# Editing a minibinder against a Methanobacteriales DGC domain protein

The target was a DGC domain protein from Methanobacteriales.

Target sequence: MEKNKVALAACSGMSPYGLVSRVASTDTVSETDNTISICMGATSADREGFRNLIRKYPILAVNGCESNCVNKIMKQKGVEVAETINVKEELEKTEYTPNDVSRLDDEGEICVEIIKEKINKKLGEVHDKR

Starting minibinder: SMRMEIRREILQLLRIQQAPRPDPAAAVEQARRVVDFMERTGEASLQQIRMAQIIIQAMLRSMNLSREQRRQLEEFLMRAYQLEERLQ

Folding the sequences together gives this model.
């Protein structure tokens, strides 16, 4: 098991919160050297290499809504997630709401920055649990 | 780069606004700093200018501001709109 990397698994749903989940996660992967991205589409389809990937690193699940679909998919694959973020719940604590399912509007960019801060805090918590 | 520095200043403005107990004096001072910096450098992107506008508008809606603090944030918001006009 790799000791210093965390896998970010983001919501694949078609909602403004799902878009924020994916952008915040992709940004974090590009901005850090201790994270990787998990493709939830390939994971759900049970593609060969992805089945093994979800067992290699601790997983931070970044869900777009209260359904926690990332967590449900990982449970179906027999994998526990290390930490969970619900983007809608976090953003409902703020004055900001994403509004577009396909393109990140300016308010959506602010939402992404808020969620990136939460992701980075949770990454520290995942590391500490090791 | 100047855009990286502007981004840092905008993120600090956001952090102040998102604090559990936002400090209105700190918010006014950081908003002034952001707008001054964008004006002095001329390097802010359209996205950065619009993000600053949105955050300042949220401050005006959500924070318990004195009359003078409100006037100052409204002035900074107007200056941010003028920056946007110059880009377009």
């Amino acid at each position: 098991m790799e000791k210093n990397k965390v896998a970010l698994a983001a919501c694949s749903g078609m909602s403004p919160y799902g878009l924020v989940s994916r952008v915040a996660s992709t940004d974090t992967v590009s901005e850090t050297d201790n994270t990787i991205s998990i493709c939830m589409g390939a994971t759900s389809a049970d593609r060969e290499g992805f089945r093994n990937l979800i067992r290699k690193y601790p997983i931070l699940a970044v869900n777009g809504c209260e359904s926690n679909c990332v967590n449900k998919i990982m449970k179906q694959k027999g994998v526990e997630v290390a930490e969970t973020i619900n983007v809608k719940e976090e953003l409902e604590k703020t004055e900001y709401t994403p509004n577009d399912v396909s393109r990140l509007d300016d308010e959506g960019e602010i939402c992404v920055e808020i969620i990136k801060e939460k992701i980075n805090k949770k990454l520290g918590e995942v590391h500490d649990k090791r | 780069s100047m855009r990286m520095e502007i981004r840092r200043e905008i993120l600090q403005l956001l952090r102040i606004q998102q604090a559990p107990r936002p400090d209105p004096a700190a918010a006014v001072e950081q908003a002034r700093r952001v707008v001054d910096f964008m004006e002095r450098t001329g390097e802010a992107s359209l996205q950065q200018i619009r993000m600053a506008q949105i955050i300042i508008q949220a401050m005006l809606r959500s924070m318990n501001l004195s009359r003078e603090q409100r006037r100052q944030l409204e002035e900074f918001l107007m200056r941010a709109y003028q920056l946007e006009e110059r880009l377009q």

All structures and effects described here came from comparing computed models, and none was measured.

## Mutant 1: L11V/Q18L/E29R/I54L

On the binder's first helix, L11 lay against target E113, while Q18 touched target T94 and hydrogen-bonded to E95. I54, on the third helix, sat among target Y96, D106 and I110. Binder E29, on the second, had no lasting contact with the target.

The modelled interface improved, and this mutant became the baseline. V11 still met E113, L54 exchanged Y96 for target E107, R29 stayed clear, and binder R61 gained a salt bridge to E95. L18 gave up the hydrogen bond but lay against target T94, Y96 and I114. Covering that largely nonpolar patch with leucine plausibly helped, although the credit cannot be divided among the edits.

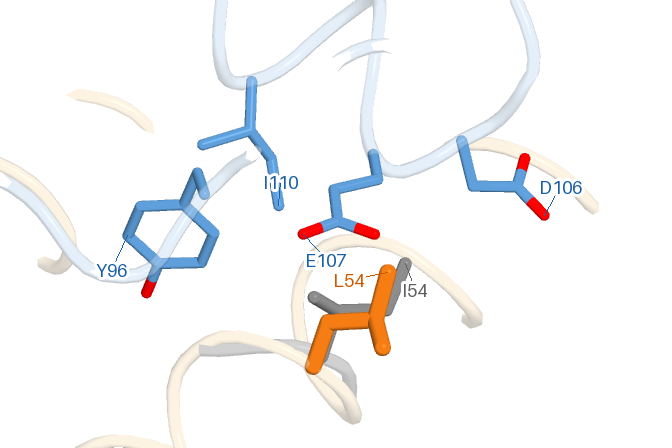
I54L beside target Y96, D106, E107 and I110, with the old side chain gray, the new one orange and target residues blue. In every panel, a dashed line is a polar contact in that particular model; the description keeps to bonds found in a majority of the models.

## Mutant 2: A25E/Q47T/S62T/E85R

On the binder's third helix, Q47 rested on target E109 and S62 only grazed target E95. Binder A25 and E85 were outside the interface.

This was a better predicted binder, and all four edits passed into the baseline. T47 kept the E109 contact and T62 settled more fully against E95. Binder R50 formed a salt bridge with target D106, while R61 lost its bridge to E95. Threonine's extra methyl group may have given a closer fit at position 62, though that edit was not tested alone.

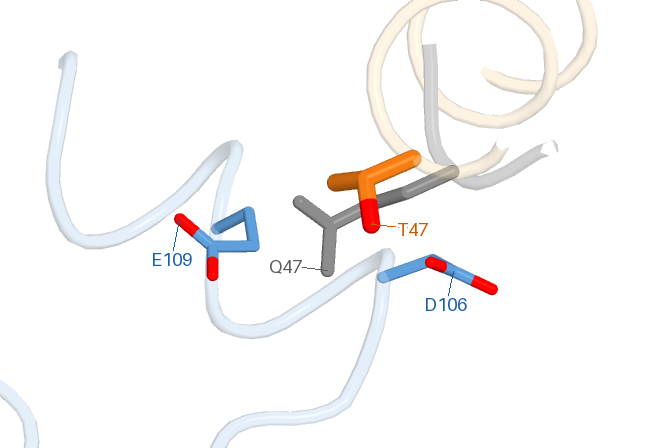
Q47T with target D106 and E109.

## Mutant 3: L14I/R50A/L54R

Binder L14 lay on target Y96, I110 and I114. R50 paired with target D106, and L54 touched target D106, E107 and I110.

Predicted binding was essentially unchanged, so the baseline stayed. A50 could no longer form the salt bridge, but R54 took it over and also reached Y96. I14 kept I110, trading Y96 and I114 for target E113. An arginine one helical turn along may therefore have compensated for the one removed.

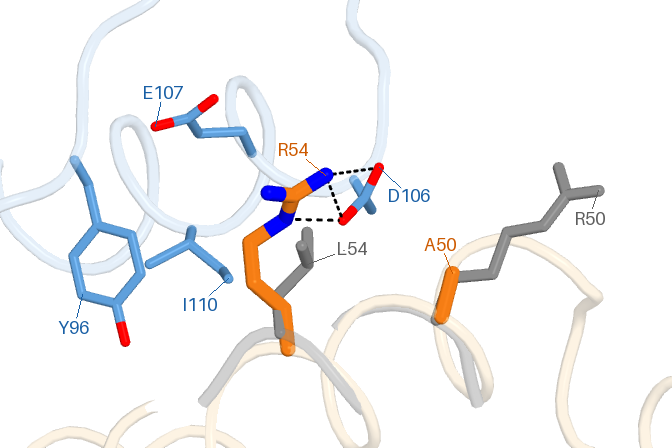
L54R and R50A with target Y96, D106, E107 and I110.

## Mutant 4: V11Y/T47K/I55V

In the baseline, V11 touched target E113, T47 touched target E109, and I55 leaned on target I110.

The modelled interface deteriorated sharply, and the binder could no longer be placed reliably. With no contacts to read, I can only suspect that a tyrosine ring was too bulky for the space valine had occupied. The longer, charged side chain at position 47 could also have contributed.

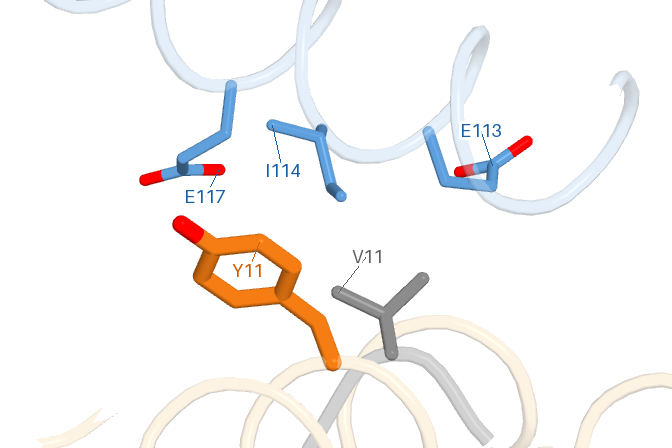
V11Y with target E113, I114 and E117.

## Mutant 5: V11L/R29E/R33K/T47I

Binder V11 and T47 rested on target E113 and E109, respectively. R29 and R33, on the binder's second helix, had no regular target partner.

The combination was expected to hurt binding and was dropped. L11 and I47 touched the same glutamates as before, so the contacts did not explain the loss. Larger hydrophobic groups may suit these acidic neighbours less well, and R29E made the binder more negative against an already acidic site.

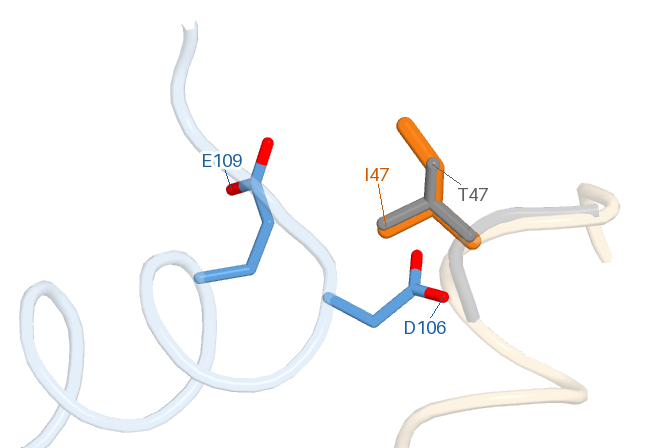
T47I with target D106 and E109.

## Mutant 6: E5R/V11I/T62S/R85E

Here the binder's contacting residues were V11, against target E113, and T62, against target E95. Its E5 and R85 made no persistent contact.

The result was a poorer predicted binder. I11 still met E113, but S62 only brushed E95. Binder R61 regained its bridge to E95 and R15 lay closer against target E117, so added contacts did not ensure a gain. Losing the threonine methyl or enlarging position 11 might account for the decline.

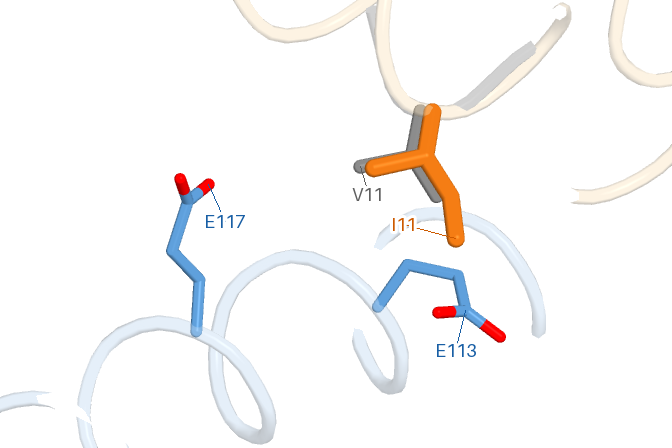
V11I with target E113 and E117.

## Mutant 7: E5R/Q17D/Q82R

Binder Q17 hydrogen-bonded to E95 and Y96 in a target loop and also lay against that tyrosine. Binder E5 and Q82 were off the interface.

The modelled interface was about as good as before, and the edits were not kept. D17 retained the hydrogen bond to Y96 but put a negative charge near E95. Either that repulsion cost little, or the added arginines offset it from a distance.

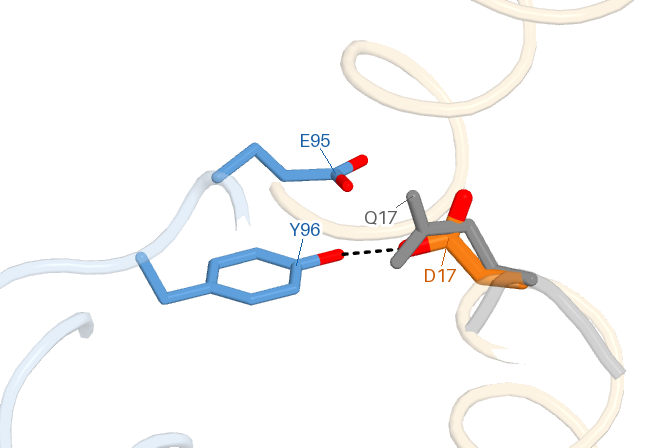
Q17D with target E95 and Y96.

## Mutant 8: V11R/Q17M/M51I

Before these edits, binder V11 touched target E113, Q17 hydrogen-bonded to target E95 and Y96, and M51 stretched across target E109 and I110.

The changes were expected to reduce affinity greatly, and no dependable binding geometry emerged. Methionine cannot reproduce glutamine's hydrogen bonding, and branched isoleucine lacks methionine's reach, so either substitution could have mattered. An arginine near E113 might look attractive, but it did not rescue this combination.

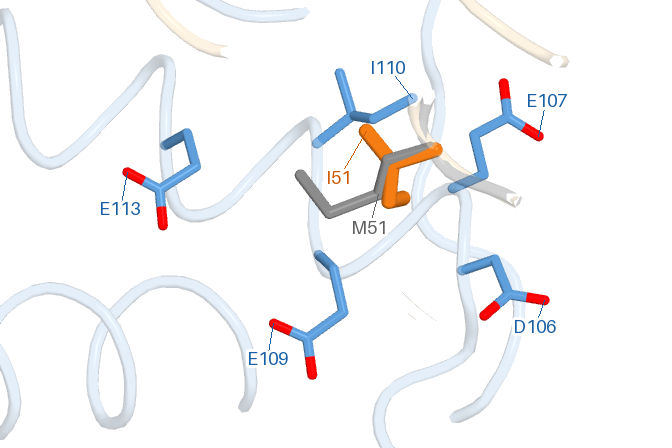
M51I, laid onto the earlier design's pose, with target D106, E107, E109, I110 and E113.

## Mutant 9: R7N/Q17H/R50L/L54M

Binder R7 formed salt bridges with target E31 and E113, close to the like charge of target K116, and R50 paired with target D106. Q17 held target E95 and Y96, while L54 touched target D106, E107 and I110.

This was a far poorer predicted binder, with no settled position on the target. Removing arginines from both contacting helices probably cost much of the charge complementarity, though the other two edits may have added to the damage.

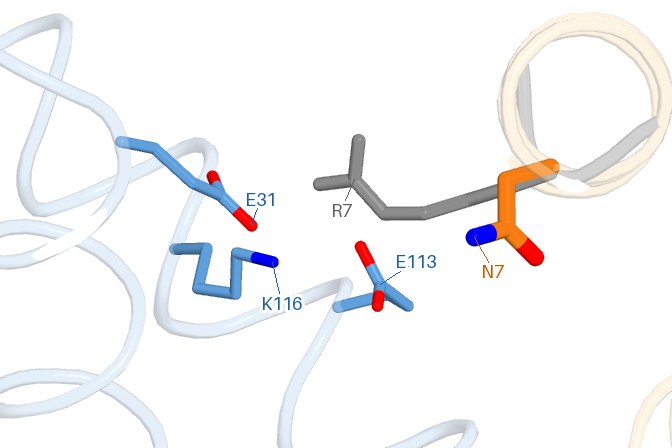
R7N, superposed on the earlier design's pose, with target E31, E113 and K116.

## Mutant 10: R7W/V11H/L14W/R50H

Binder R7 bridged to target E31 and E113, and R50 to target D106. V11 also met E113, and L14 covered target Y96, I110 and I114.

Together the edits were predicted to diminish binding severely, leaving the arrangement of the complex uncertain. Tryptophan and mostly neutral histidine are poor substitutes for arginine beside carboxylates. A large indole at position 14 may also have crowded a patch that leucine already fitted.

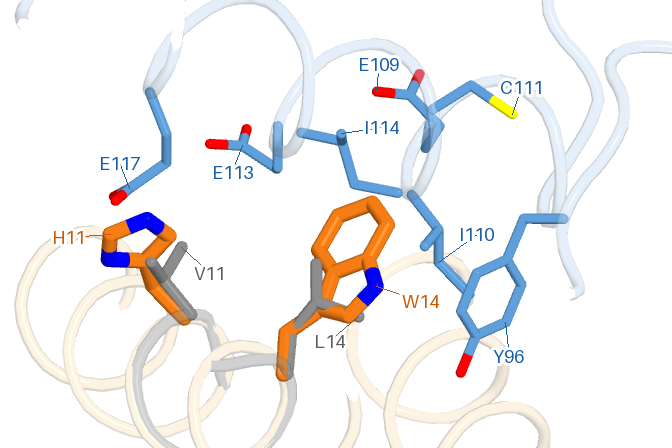
L14W and V11H, laid onto the earlier design's pose, with target Y96, E109, I110, C111, E113, I114 and E117.

## Mutant 11: V11H/L14I/R15N/Q17M

All four edits fell on the binder's first helix. V11 met target E113, L14 covered the target's hydrophobic patch, R15 paired with target E117, and Q17 bonded to target E95 and Y96.

The modelled interface deteriorated badly, and its contacts could not be trusted. L14I had been tolerated in mutant 3, which points tentatively to the ring at position 11 or to the loss of the salt bridge and hydrogen bonds bordering the patch.

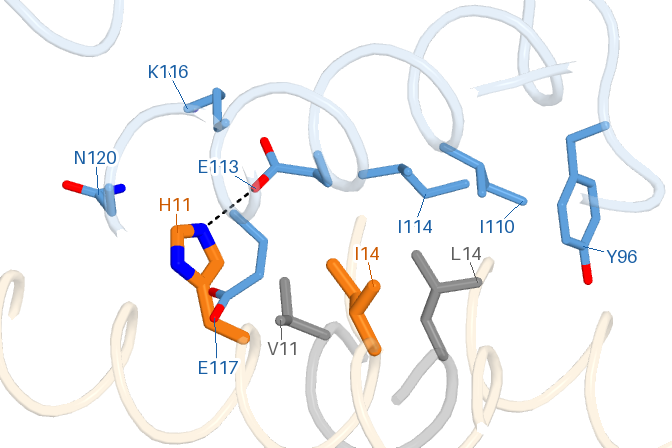
L14I and V11H with target Y96, I110, E113, I114, K116, E117 and N120.

## Mutant 12: R7M/R15K/I55V

Binder R7 paired with target E31 and E113, R15 paired with target E117, and I55 rested on target I110.

Expected affinity hardly moved, and the baseline was retained. M7 lay against E113 without a salt bridge, K15 preserved the bridge to E117, and V55 just skimmed target Y96 and I110. The charge at position 7 thus seemed dispensable here, perhaps because methionine supplied packing while avoiding repulsion from target K116. The result also made I55V a less likely culprit in mutant 4.

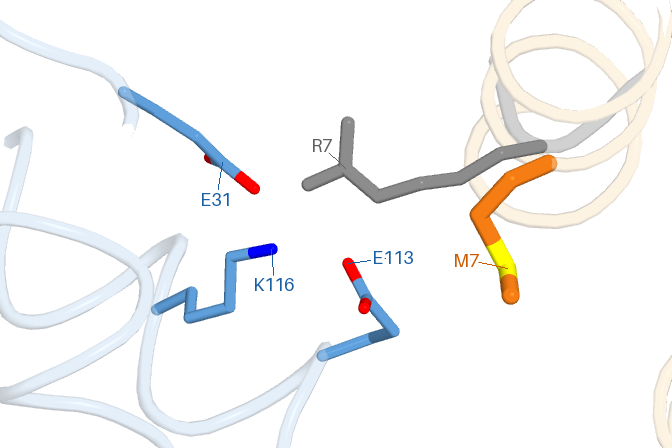
R7M with target E31, E113 and K116.

## Mutant 13: R7H/V11S/R15K/A58Y

Binder R7 and V11 converged on target E113, with R7 also reaching target E31. R15 bridged to target E117, and the small A58 sat against target Y96.

This mutant was a much poorer predicted binder, although its contacts could still be read. H7 hydrogen-bonded to E113 in place of the salt bridges, S11 scarcely reached it, and K15 kept its bridge. Y58 touched target E95 and Y96. Weaker packing at position 11 or excess bulk at 58 could explain the loss, whereas K15 had already been tolerated.

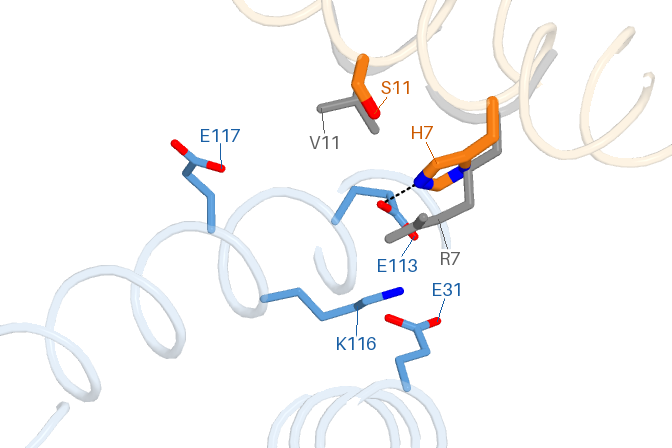
R7H and V11S with target E31, E113, K116 and E117.

## Mutant 14: V11N/L14M/Q17H

In the baseline, V11 touched target E113, L14 lay on target Y96, I110 and I114, and Q17 bonded to target E95 and Y96.

These edits were expected to reduce affinity. N11 gained a hydrogen bond to E113, while H17 kept the bond to Y96 but lost that to E95. M14 retained I114 but left Y96 and I110 for target E113 and E117. Moving a hydrophobic side chain from nonpolar partners toward glutamates was probably an unfavorable exchange.

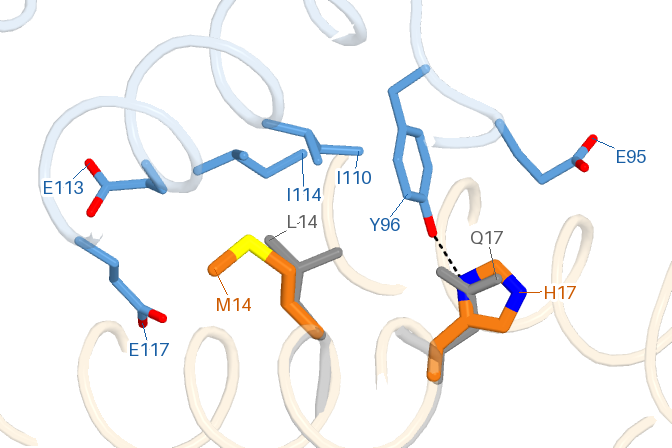
L14M and Q17H with target E95, Y96, I110, E113, I114 and E117.

## Mutant 15: R7H/R50K/M51I/I55Y

Binder R7 paired with target E31 and E113, and R50 with target D106. M51 and I55 both lay against target I110, with M51 extending to target E109.

Predicted binding was greatly diminished, and the binder found no convincing placement. Lysine preserved the charge at position 50, so I would look first at the packing around I110, which now faced a branched residue and a bulky ring. R7H may have contributed too.

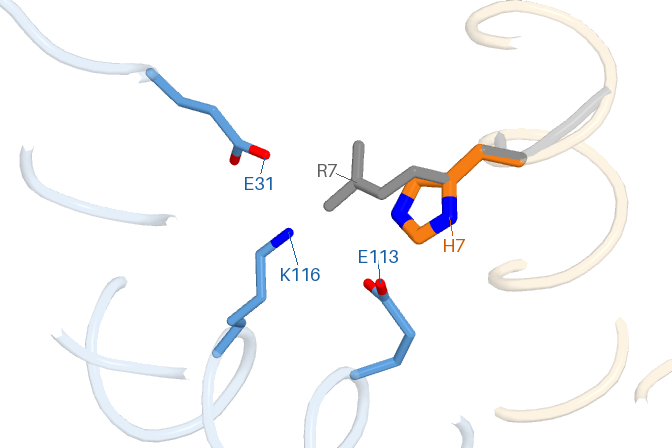
R7H, overlaid on the earlier design's pose, with target E31, E113 and K116.

## Mutant 16: L18F/L54A/A58L/T62E

Three of these binder residues faced the target loop: L18 at T94 and Y96 (and nearby I114), A58 at Y96, and T62 at E95. Binder L54 touched target D106, E107 and I110.

The set was expected to hurt binding substantially and gave no reliable complex. Larger residues at 18 and 58 may have crowded Y96, while alanine at 54 would leave I110 less covered. Glutamate at 62 also risked repelling E95.

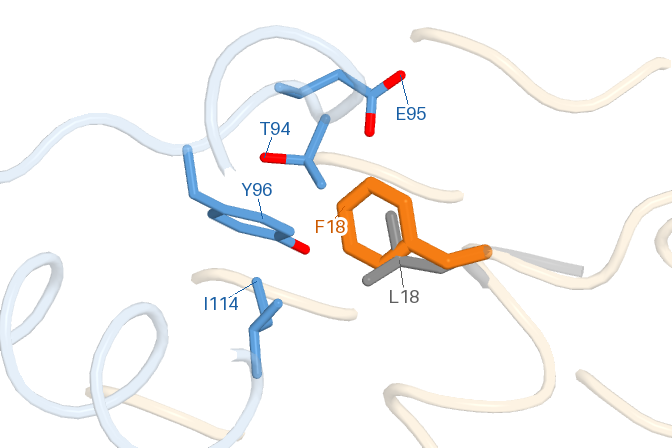
L18F, laid onto the earlier design's pose, with target T94, E95, Y96 and I114.

## Mutant 17: M51D/L54H/A58S

Along the binder's third helix, M51 touched target E109 and I110, L54 touched target D106, E107 and I110, and A58 met target Y96.

The modelled interface deteriorated markedly, with no well-defined docking. The edits turned a nonpolar stripe polar, which probably made it costlier to bury against I110 and Y96. Aspartate at 51 would also have brought a like charge toward E109.

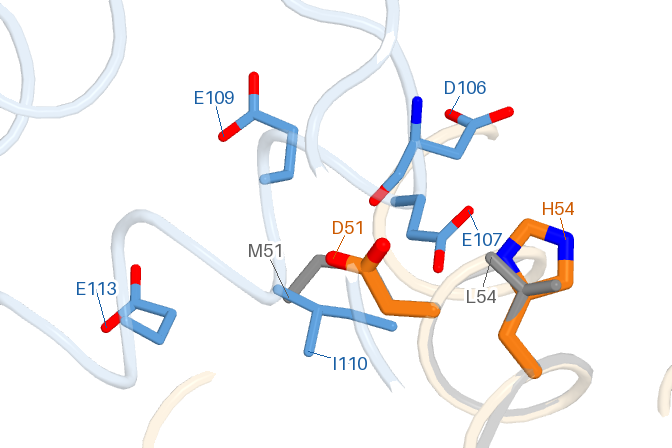
L54H and M51D, superposed on the earlier design's pose, with target D106, E107, E109, I110 and E113.

## Mutant 18: E5R/E43M/Q82R

None of these binder residues had a consistent target contact. E5 was on the first helix, E43 in a loop and Q82 on the fourth helix.

The edits were predicted to boost binding, and this mutant became the baseline. The new residues also stayed off the target, so direct contacts did not explain the gain. A more positive binder may be better attracted to this acidic site. E5R/Q82R had brought no net gain alongside Q17D in mutant 7, so either D17 masked a benefit or E43M mattered here.

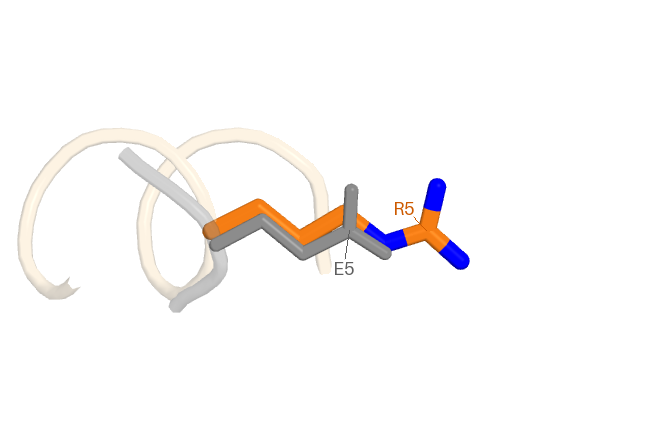
E5R, with no target residue close enough to be drawn.

## Mutant 19: V11L/L18Q/T47R/L54V

Binder V11 and T47 touched target E113 and E109, respectively. L18 covered target T94, Y96 and I114, and L54 lay against target D106, E107 and I110.

Compared with the new baseline, this was a far poorer predicted binder, and its position on the target was unresolved. Glutamine at 18 and the shorter valine at 54 probably weakened hydrophobic packing from both helices. As in mutant 4, a positive residue near E109 was not enough to compensate.

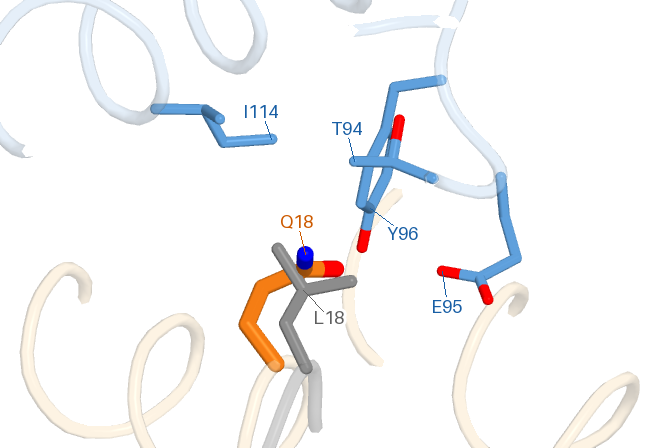
L18Q with target T94, E95, Y96 and I114.

## The final design and what the target wants

The best design was mutant 18, a far better predicted binder than the start, with a confidently modelled interface. It carried L11V/Q18L/E29R/I54L, A25E/Q47T/S62T/E85R and E5R/E43M/Q82R.

Final sequence: SMRMRIRREIVQLLRIQLAPRPDPEAAVRQARRVVDFMERTGMASLTQIRMAQLIIQAMLRTMNLSREQRRQLEEFLMRAYRLERRLQ

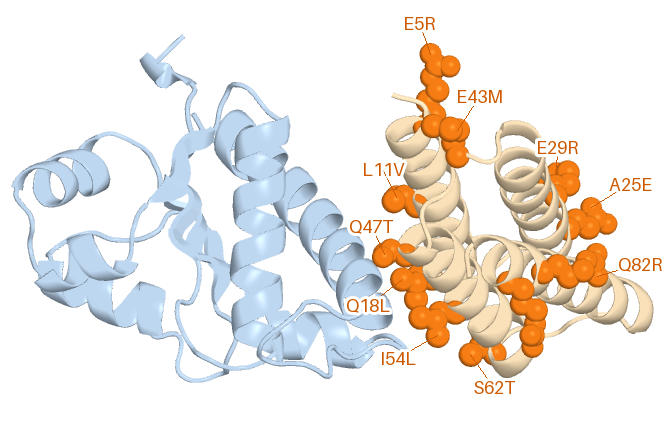
The final complex, with the target pale blue, the binder pale orange and side chains that differ from the start shown as orange spheres.

The predictions favored a hydrophobic centre, contributed by the binder's first and third helices, over target Y96, I110 and I114. That meant leucines at binder positions 14, 18 and 54, methionine at 51, an aliphatic residue at 55 and a small alanine at 58. Because edits always came in groups, these individual preferences remain inferences.

Around that centre, the models favored positive or polar partners for the acidic rim. Binder R7 paired with target E109 and E113 in the final model, R15 with target E117, and R50 with target D106, while Q17 hydrogen-bonded to target E95 and Y96. Compact binder residues V11, T47 and T62 rested on target E113, E109 and E95, respectively. Some combinations tolerated methionine at 7, lysine at 15, or moving the arginine from 50 to 54, and extra positive charge away from the interface may have helped.

The predictions disfavored combinations that replaced valine at 11, put large aromatic rings at 14, 18, 55 or 58, made the third helix's nonpolar stripe broadly polar, or removed salt bridges from both helices at once.